Designing an antibody against a grass protein

The surface this antibody Fv covers is a lysine-rich patch of helices and loops, with an exposed tryptophan and several isoleucines. It belongs to a bifunctional inhibitor/plant lipid transfer protein/seed storage helical domain-containing protein from Pooideae. None of these antibodies has been made or assayed; all structures and outcomes are computed.

Target sequence: MGSTTGASLLRALLFASLFAGFAAHLAAGEKDCYDERDSVIRMCKWTIKKGSPYVIPDMPCRLEVRKVDMPCICRVLTAADERIISPEKLVRCSREAGVALPVGSKCGTYTIVAPAPPSAHA

Starting antibody: VH: QVELVQSGAEVKKPGESLKISCKGSGYITPFDEIGWVRQAPGKGLEWMGEIDLEDSITEYSPSFQGQVTISADKSISTAYLQWSSLKASDTAMYYCARSRGILDYFGYWGQGTLVTVSS VL: DIALTQPASVSGSPGQSITISCTGTSSDVAAYNYVSWYQQHPGKAPKLMIYEDNKRPSGVSNRFSGSKSGNTASLTISGLQAEDEADYYCSSTGDNGRHIVFGGGTKLTVL

Predicted starting complex, target first:
């Protein structure tokens, strides 16, 4: 009973360790998104703020957008955030940084639309 | 209640260094920024730049880029404006101002620091 | 980059209304650039009077109102009082979006 249960316990402990690590990774990702949201607002301020024209994101902003979970940020935008930033500009910023967001989903209160076709108006 | 208290007036000679301060009190939100504004004698207001106190991200007016250093110490809620070598043309009143959020309108102003640079 | 042009001076009598203009040099961005207005008495720090084109901070008299049409923002002061005599500055974001610009200032004289 004792020695055969040692091998089963090892497999159970290994599986439990892998599952706990996976679950911790998912929970940490969801919890950390608030800090990532605030970081993108700071690093991309001039691109996404209200009350001024859209400005093409600079390299620090682009790098920050590539590092974070942009779909999560879109889910956690608050009314307070949208008083200072434009979610439409944020979606455009993300797209221009190379992080596509799903058409038809929400970013804050903004429903994401396909970008205008290139040369359609040229 | 937010209050900004600046360091006292300075009389300096050309070529000297200077660091002036702006200490904030009251509750600060995560996106509040401190801007620095110059007013030469008898002249208008000029935005010099700004700093986010949380992570020290700074932006400078093109006119002041490389001419001054804006820095902060968030542990004491203080922003700084610094010259490595003063010129007579640096004679002015210097205000710090705080914005609420990133929209860059300044609801709170320090009392000003008069800097006089003369031979 | 954007320049915000204000008249150098305006004057009015007590009880009258006056308007101070602030005209930007870039018409492409004026409709979406928030404008703020500041009052400065001699020897004092500026005070925010109007933000986001037409909003008043708490404690600012409703005699002060802001508006914007095209690339021109306006500060209107109704029921002019002696204490309104001051310098007034408009402010907005520069055309390249990475700095703040002040207008040249307007001296209001109450006669």

Numbering is sequential along each chain. Antibody residues are marked VH or VL, and unmarked residues are the target's. At the start, acidic VH side chains pair with Arg42 and Lys45, CDR-H3 reaches Ile84, and CDR-L1 follows the loop around Gly51. Each step is compared with the reference, the best design so far.

Q: What happens with leucine in place of VL Asn33, which only grazes Gly51, Ser52 and Pro53?

A: The variant ranks far worse. The model cannot place it reliably, and the asparagine's light contacts do not explain so large an effect.

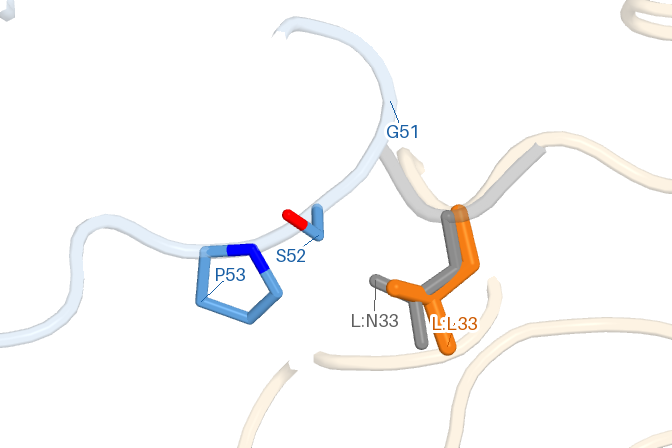
Leucine (orange) replaces VL Asn33 (gray) near the target's Gly51, Ser52 and Pro53 (blue). The close-ups each come from a single predicted structure, whose polar contacts are dashed; the text follows the consensus of the predictions, so the two can differ.

Q: VH Glu50 forms a salt bridge with Lys45, while VL Arg98 forms one with Asp58 and lies against Trp46. What about tyrosine in place of the glutamate and phenylalanine in place of the arginine?

A: The calculation strongly disfavors the pair and finds no dependable binding arrangement. Removing both charges is a plausible cause, but their effects cannot be separated.

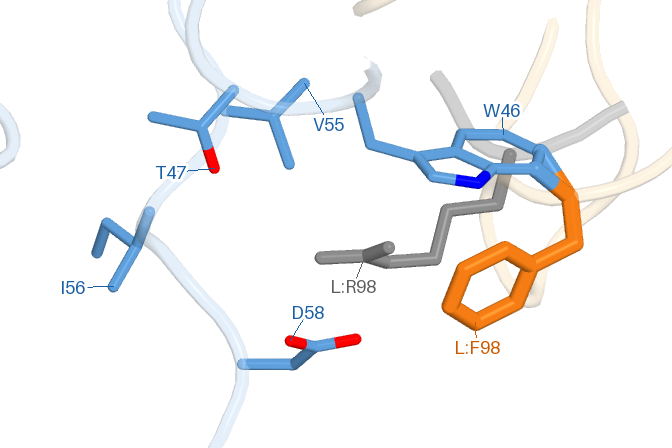
Phenylalanine replaces VL Arg98 near Trp46, Val55 and Asp58.

Q: VL Tyr34 rests on Lys50 and Gly51, sharing a backbone hydrogen bond with the glycine. How does tryptophan fare in its place?

A: Predicted affinity is much higher, and this becomes the reference. Tryptophan keeps the same partners and backbone bond. Its broader ring probably covers the loop better, since glycine leaves the backbone exposed and lysine offers a long hydrocarbon stem.

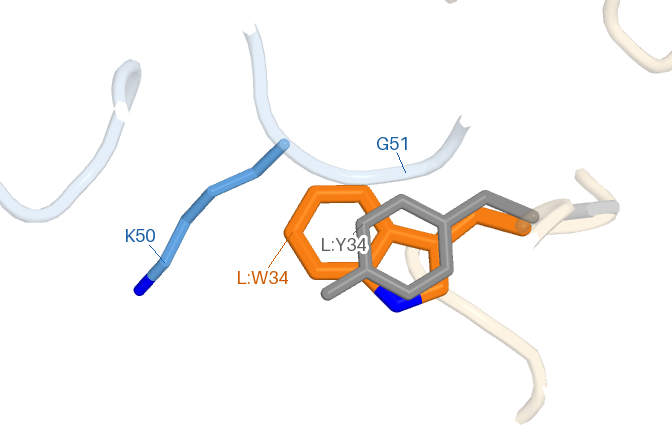
Tryptophan replaces VL Tyr34 beside Lys50 and Gly51, with the earlier antibody overlaid on the new pose.

Q: What follows from aspartate in place of VL Trp34, on that same loop, plus threonine in place of VL His99, which has no lasting target contact?

A: This design is predicted to bind far more weakly. Aspartate keeps the Gly51 backbone bond but loses Lys50. VH Leu103 also leaves Lys50, and VH Phe31 leaves Asp38. Lys50 seems better served by a ring than by an opposite charge, though the threonine may contribute.

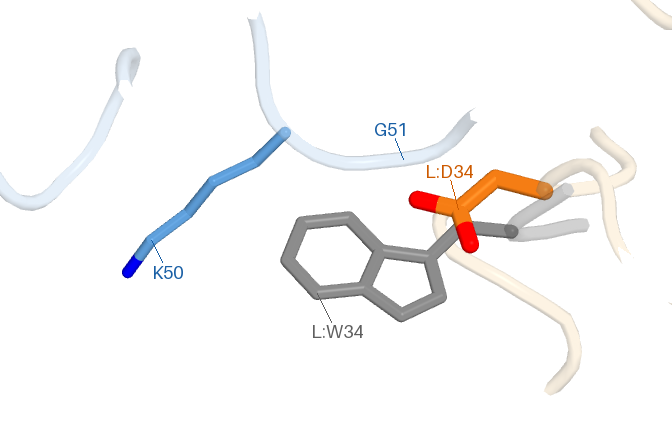
Aspartate replaces VL Trp34 beside Lys50 and Gly51.

Q: VH Leu103 in CDR-H3 touches both Lys50 and Ile84. What does asparagine do in its place?

A: Binding is much less likely, by the model, and no trustworthy complex emerges. A polar amide is probably a poor match for the hydrocarbon surfaces of these side chains.

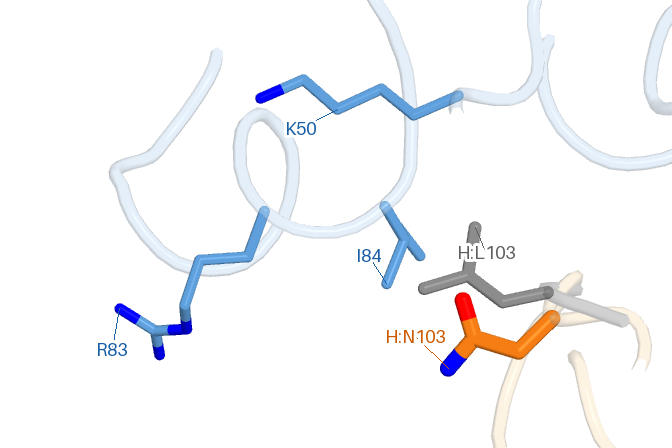
Asparagine replaces VH Leu103 near Lys50, Arg83 and Ile84.

Q: How about arginine in place of VL Asn33, now against Pro53, with tyrosine in place of VL Trp34 on Lys50 and Gly51?

A: The combination ranks far worse, and its placement is uncertain. Returning to tyrosine presumably surrenders the earlier gain, while arginine's own effect is not isolated.

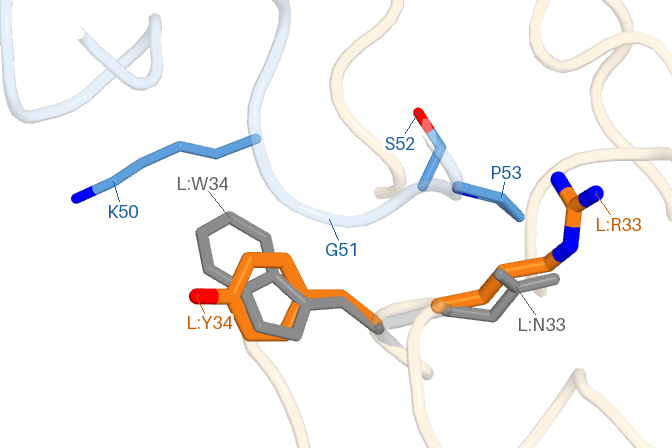
Arginine and tyrosine replace VL Asn33 and VL Trp34, overlaid on the earlier pose beside Lys50 through Pro53.

Q: VH Phe31 contacts Asp38, Ile41, Arg42 and Ile84, and VH Glu54 leans on Arg42. What comes of tyrosine in place of each?

A: The calculation favors the pair, and both enter the reference. VH Tyr31 leaves Arg42 but keeps the other contacts and adds hydrogen bonds to Asp38 and Asp81. VH Tyr54 lies against Arg42. Nearby, VH Pro30 gains contact with Asp38, and VH Asp52 loses its salt bridge to Arg42. Tyrosine may suit a nonpolar patch edged with acids, but neither replacement can take sole credit.

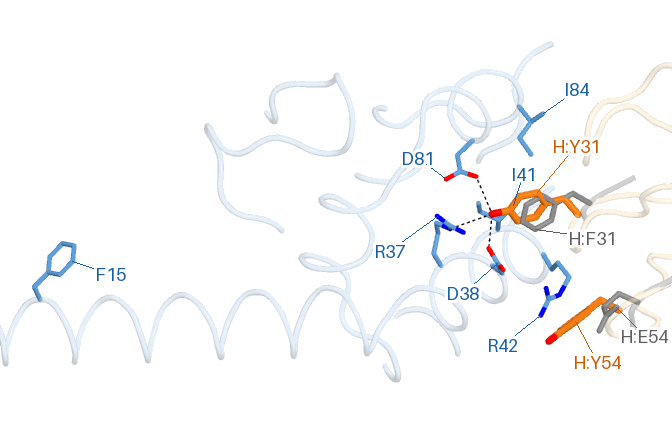
Tyrosines replace VH Phe31 and VH Glu54 near Asp38, Ile41, Arg42, Asp81 and Ile84.

Q: What is the effect of tyrosine in place of VH Pro30, which sits against Asp38?

A: Predicted affinity is far lower. The ring touches Asp38 and Arg42, but VH Glu50 loses its Lys45 salt bridge, and VH Ile57 parts from Arg42 and Met43. Compact, rigid proline may help seat the surrounding loops.

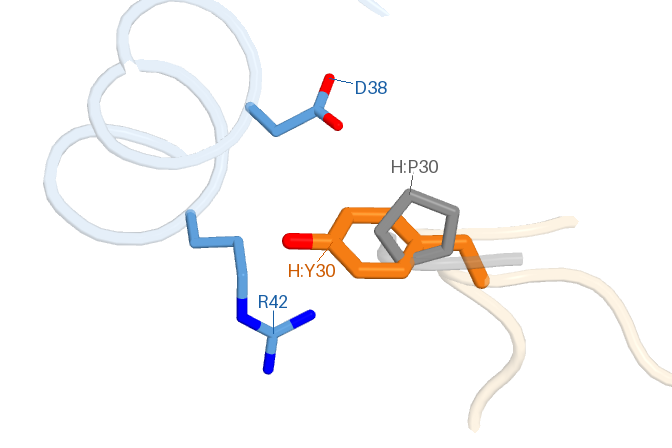
Tyrosine replaces VH Pro30 beside Asp38 and Arg42.

Q: VH Tyr31 hydrogen-bonds to Asp38 and Asp81, while VL Arg98 meets Trp46 and Asp58. What happens with leucine in place of the first and tyrosine in place of the second?

A: The model predicts much weaker binding, and the antibody shifts. Leucine touches Asp38, Ile41 and Arg42 but lacks the hydrogen bonds and the Ile84 contact. VL Tyr98 meets Trp46 and Val55 and bonds to the Ile56 backbone, giving up the salt bridge. VH Pro30 loses Asp38, and VH Leu103 loses Lys50. The missing polar pairings at either site could be responsible.

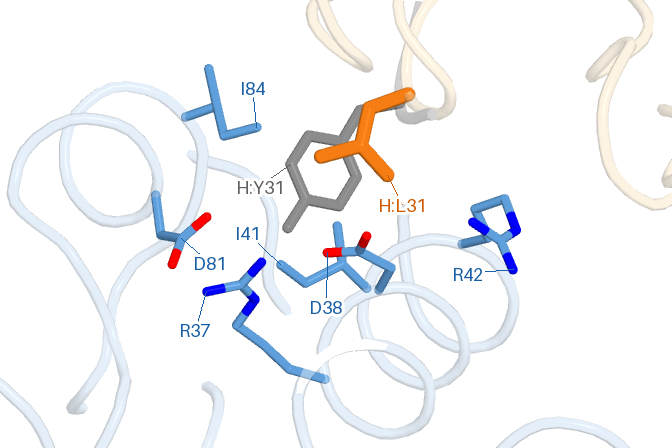
Leucine replaces VH Tyr31 near Asp38, Ile41, Arg42, Asp81 and Ile84.

Q: How does histidine fare in place of VH Leu103, against Lys50 and Ile84?

A: It is heavily disfavored by the calculation, which settles on no reliable complex. Together with the asparagine result, this suggests that the site prefers a nonpolar side chain.

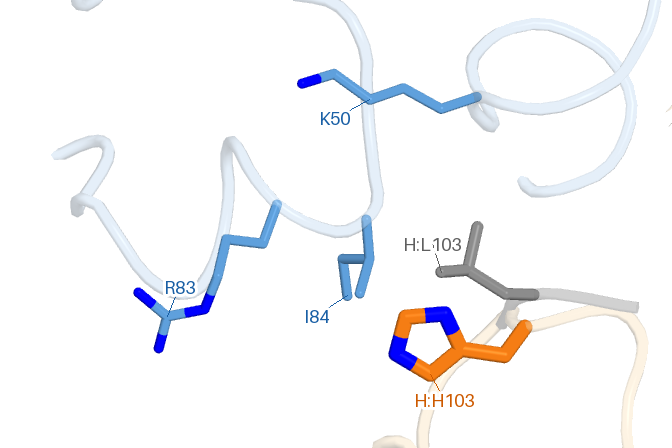
Histidine replaces VH Leu103 near Lys50, Arg83 and Ile84.

Q: VH Glu33 lies along Lys45 and forms a salt bridge with it. What about tryptophan in its place?

A: The variant is predicted to bind more tightly and becomes the reference. Tryptophan contacts both Lys45 and Trp46. VH Asp52 gains contact with Arg42, while VH Tyr31 loses its hydrogen bond to Asp38. Added nonpolar contact probably outweighs the lost salt bridge, especially as VH Glu50 still pairs with Lys45.

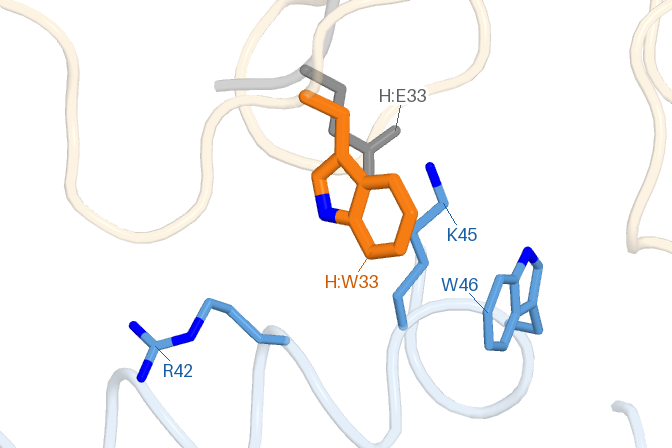
Tryptophan replaces VH Glu33 near Arg42, Lys45 and Trp46.

Q: VH Pro30 touches Asp38 and makes a backbone hydrogen bond to Arg42. What follows from histidine in its place, with valine in place of VH Trp33 on Lys45 and Trp46?

A: The result ranks far worse. Histidine and VH Tyr31 both hydrogen-bond to Asp38, but valine scarcely reaches Lys45. VH Asp52 loses close contact with Arg42, and VH Ile57 with Arg42 and Trp46. Valine may be too short, though removing proline could also matter.

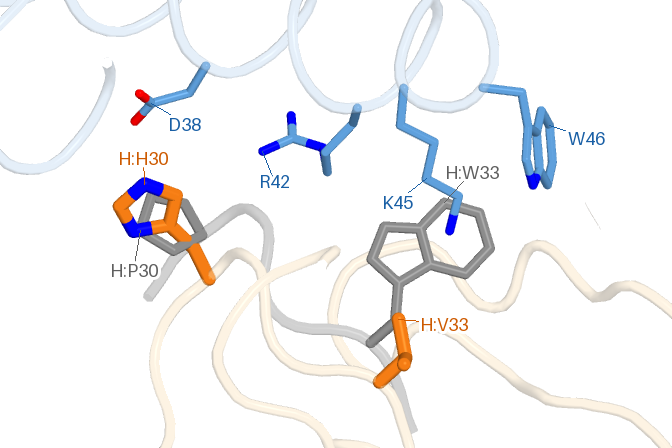
Histidine and valine replace VH Pro30 and VH Trp33 near Asp38, Arg42, Lys45 and Trp46.

Q: What does aspartate do in place of VL Ala31, which has no persistent contact with the target?

A: By the model, this antibody is far less likely to bind. Aspartate finds no steady partner either, yet Arg42 loses its hydrogen bond with VH Pro30 and its close contact with VH Asp52. Local contacts offer no explanation.

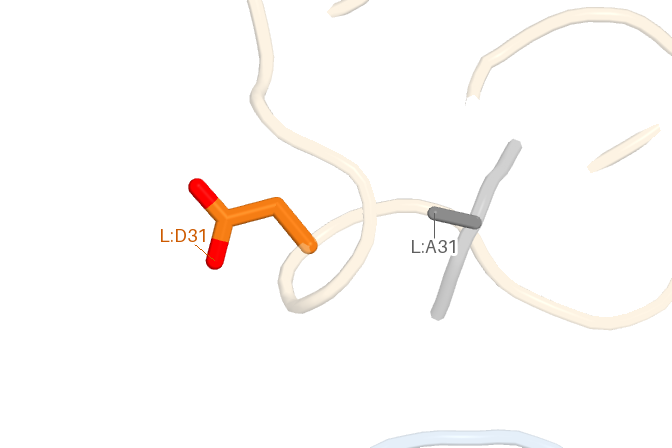
Aspartate replaces VL Ala31, with the earlier antibody overlaid on the new pose and no target residue near enough to draw.

Q: With VH Trp33 now present, how does tyrosine fare in place of VH Pro30, which meets Asp38 and Arg42?

A: Predicted affinity is lower. Tyrosine keeps the Asp38 contact but lacks the backbone bond to Arg42. VH Arg100 no longer sits near the like-charged Arg83, but any relief appears insufficient. Proline's shape again seems to suit this loop.

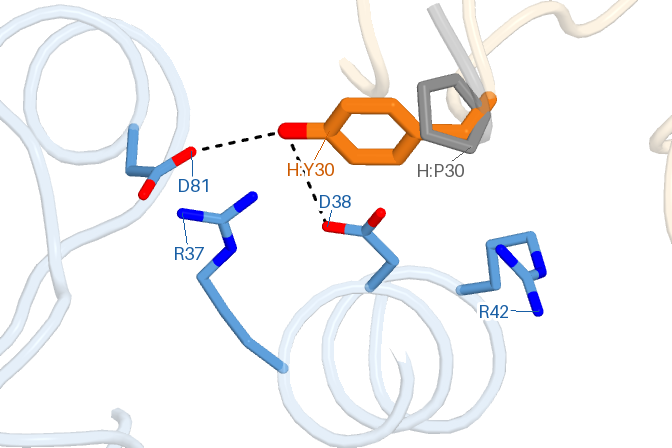
Tyrosine replaces VH Pro30 near Arg37, Asp38, Arg42 and Asp81.

The best design carries VL Trp34, VH Tyr31, VH Trp33 and VH Tyr54. It ranks far better than the start, and its interface is modelled with confidence.

Final antibody: VH: QVELVQSGAEVKKPGESLKISCKGSGYITPYDWIGWVRQAPGKGLEWMGEIDLYDSITEYSPSFQGQVTISADKSISTAYLQWSSLKASDTAMYYCARSRGILDYFGYWGQGTLVTVSS VL: DIALTQPASVSGSPGQSITISCTGTSSDVAAYNWVSWYQQHPGKAPKLMIYEDNKRPSGVSNRFSGSKSGNTASLTISGLQAEDEADYYCSSTGDNGRHIVFGGGTKLTVL

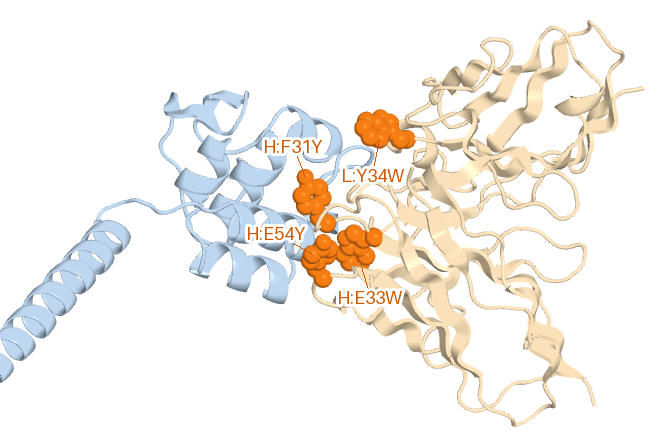
The final complex shows the target in pale blue, the antibody in pale orange and the replaced side chains as orange spheres.

The predictions favor broad rings against this target's lysines: VL Trp34 over Lys50 and Gly51, and VH Trp33 over Lys45 and Trp46. As a pair, they also favor VH Tyr31, reaching across the isoleucines to Asp81, and VH Tyr54 against Arg42. Nonpolar VH Ile102 and VH Leu103 cover Ile84. The favored design retains charged partners too: VH Glu50 for Lys45, VH Asp52 and VH Asp55 for Arg42, VH Asp104 for Lys49, and VL Arg98 for Asp58.

The calculations argue against polar replacements for VH Leu103, bulky rings at VH Pro30, leucine at VL Asn33 and aspartate at VL Ala31. Designs that shrink either new tryptophan or make VL Arg98 aromatic are also disfavored, although those steps each include a second replacement.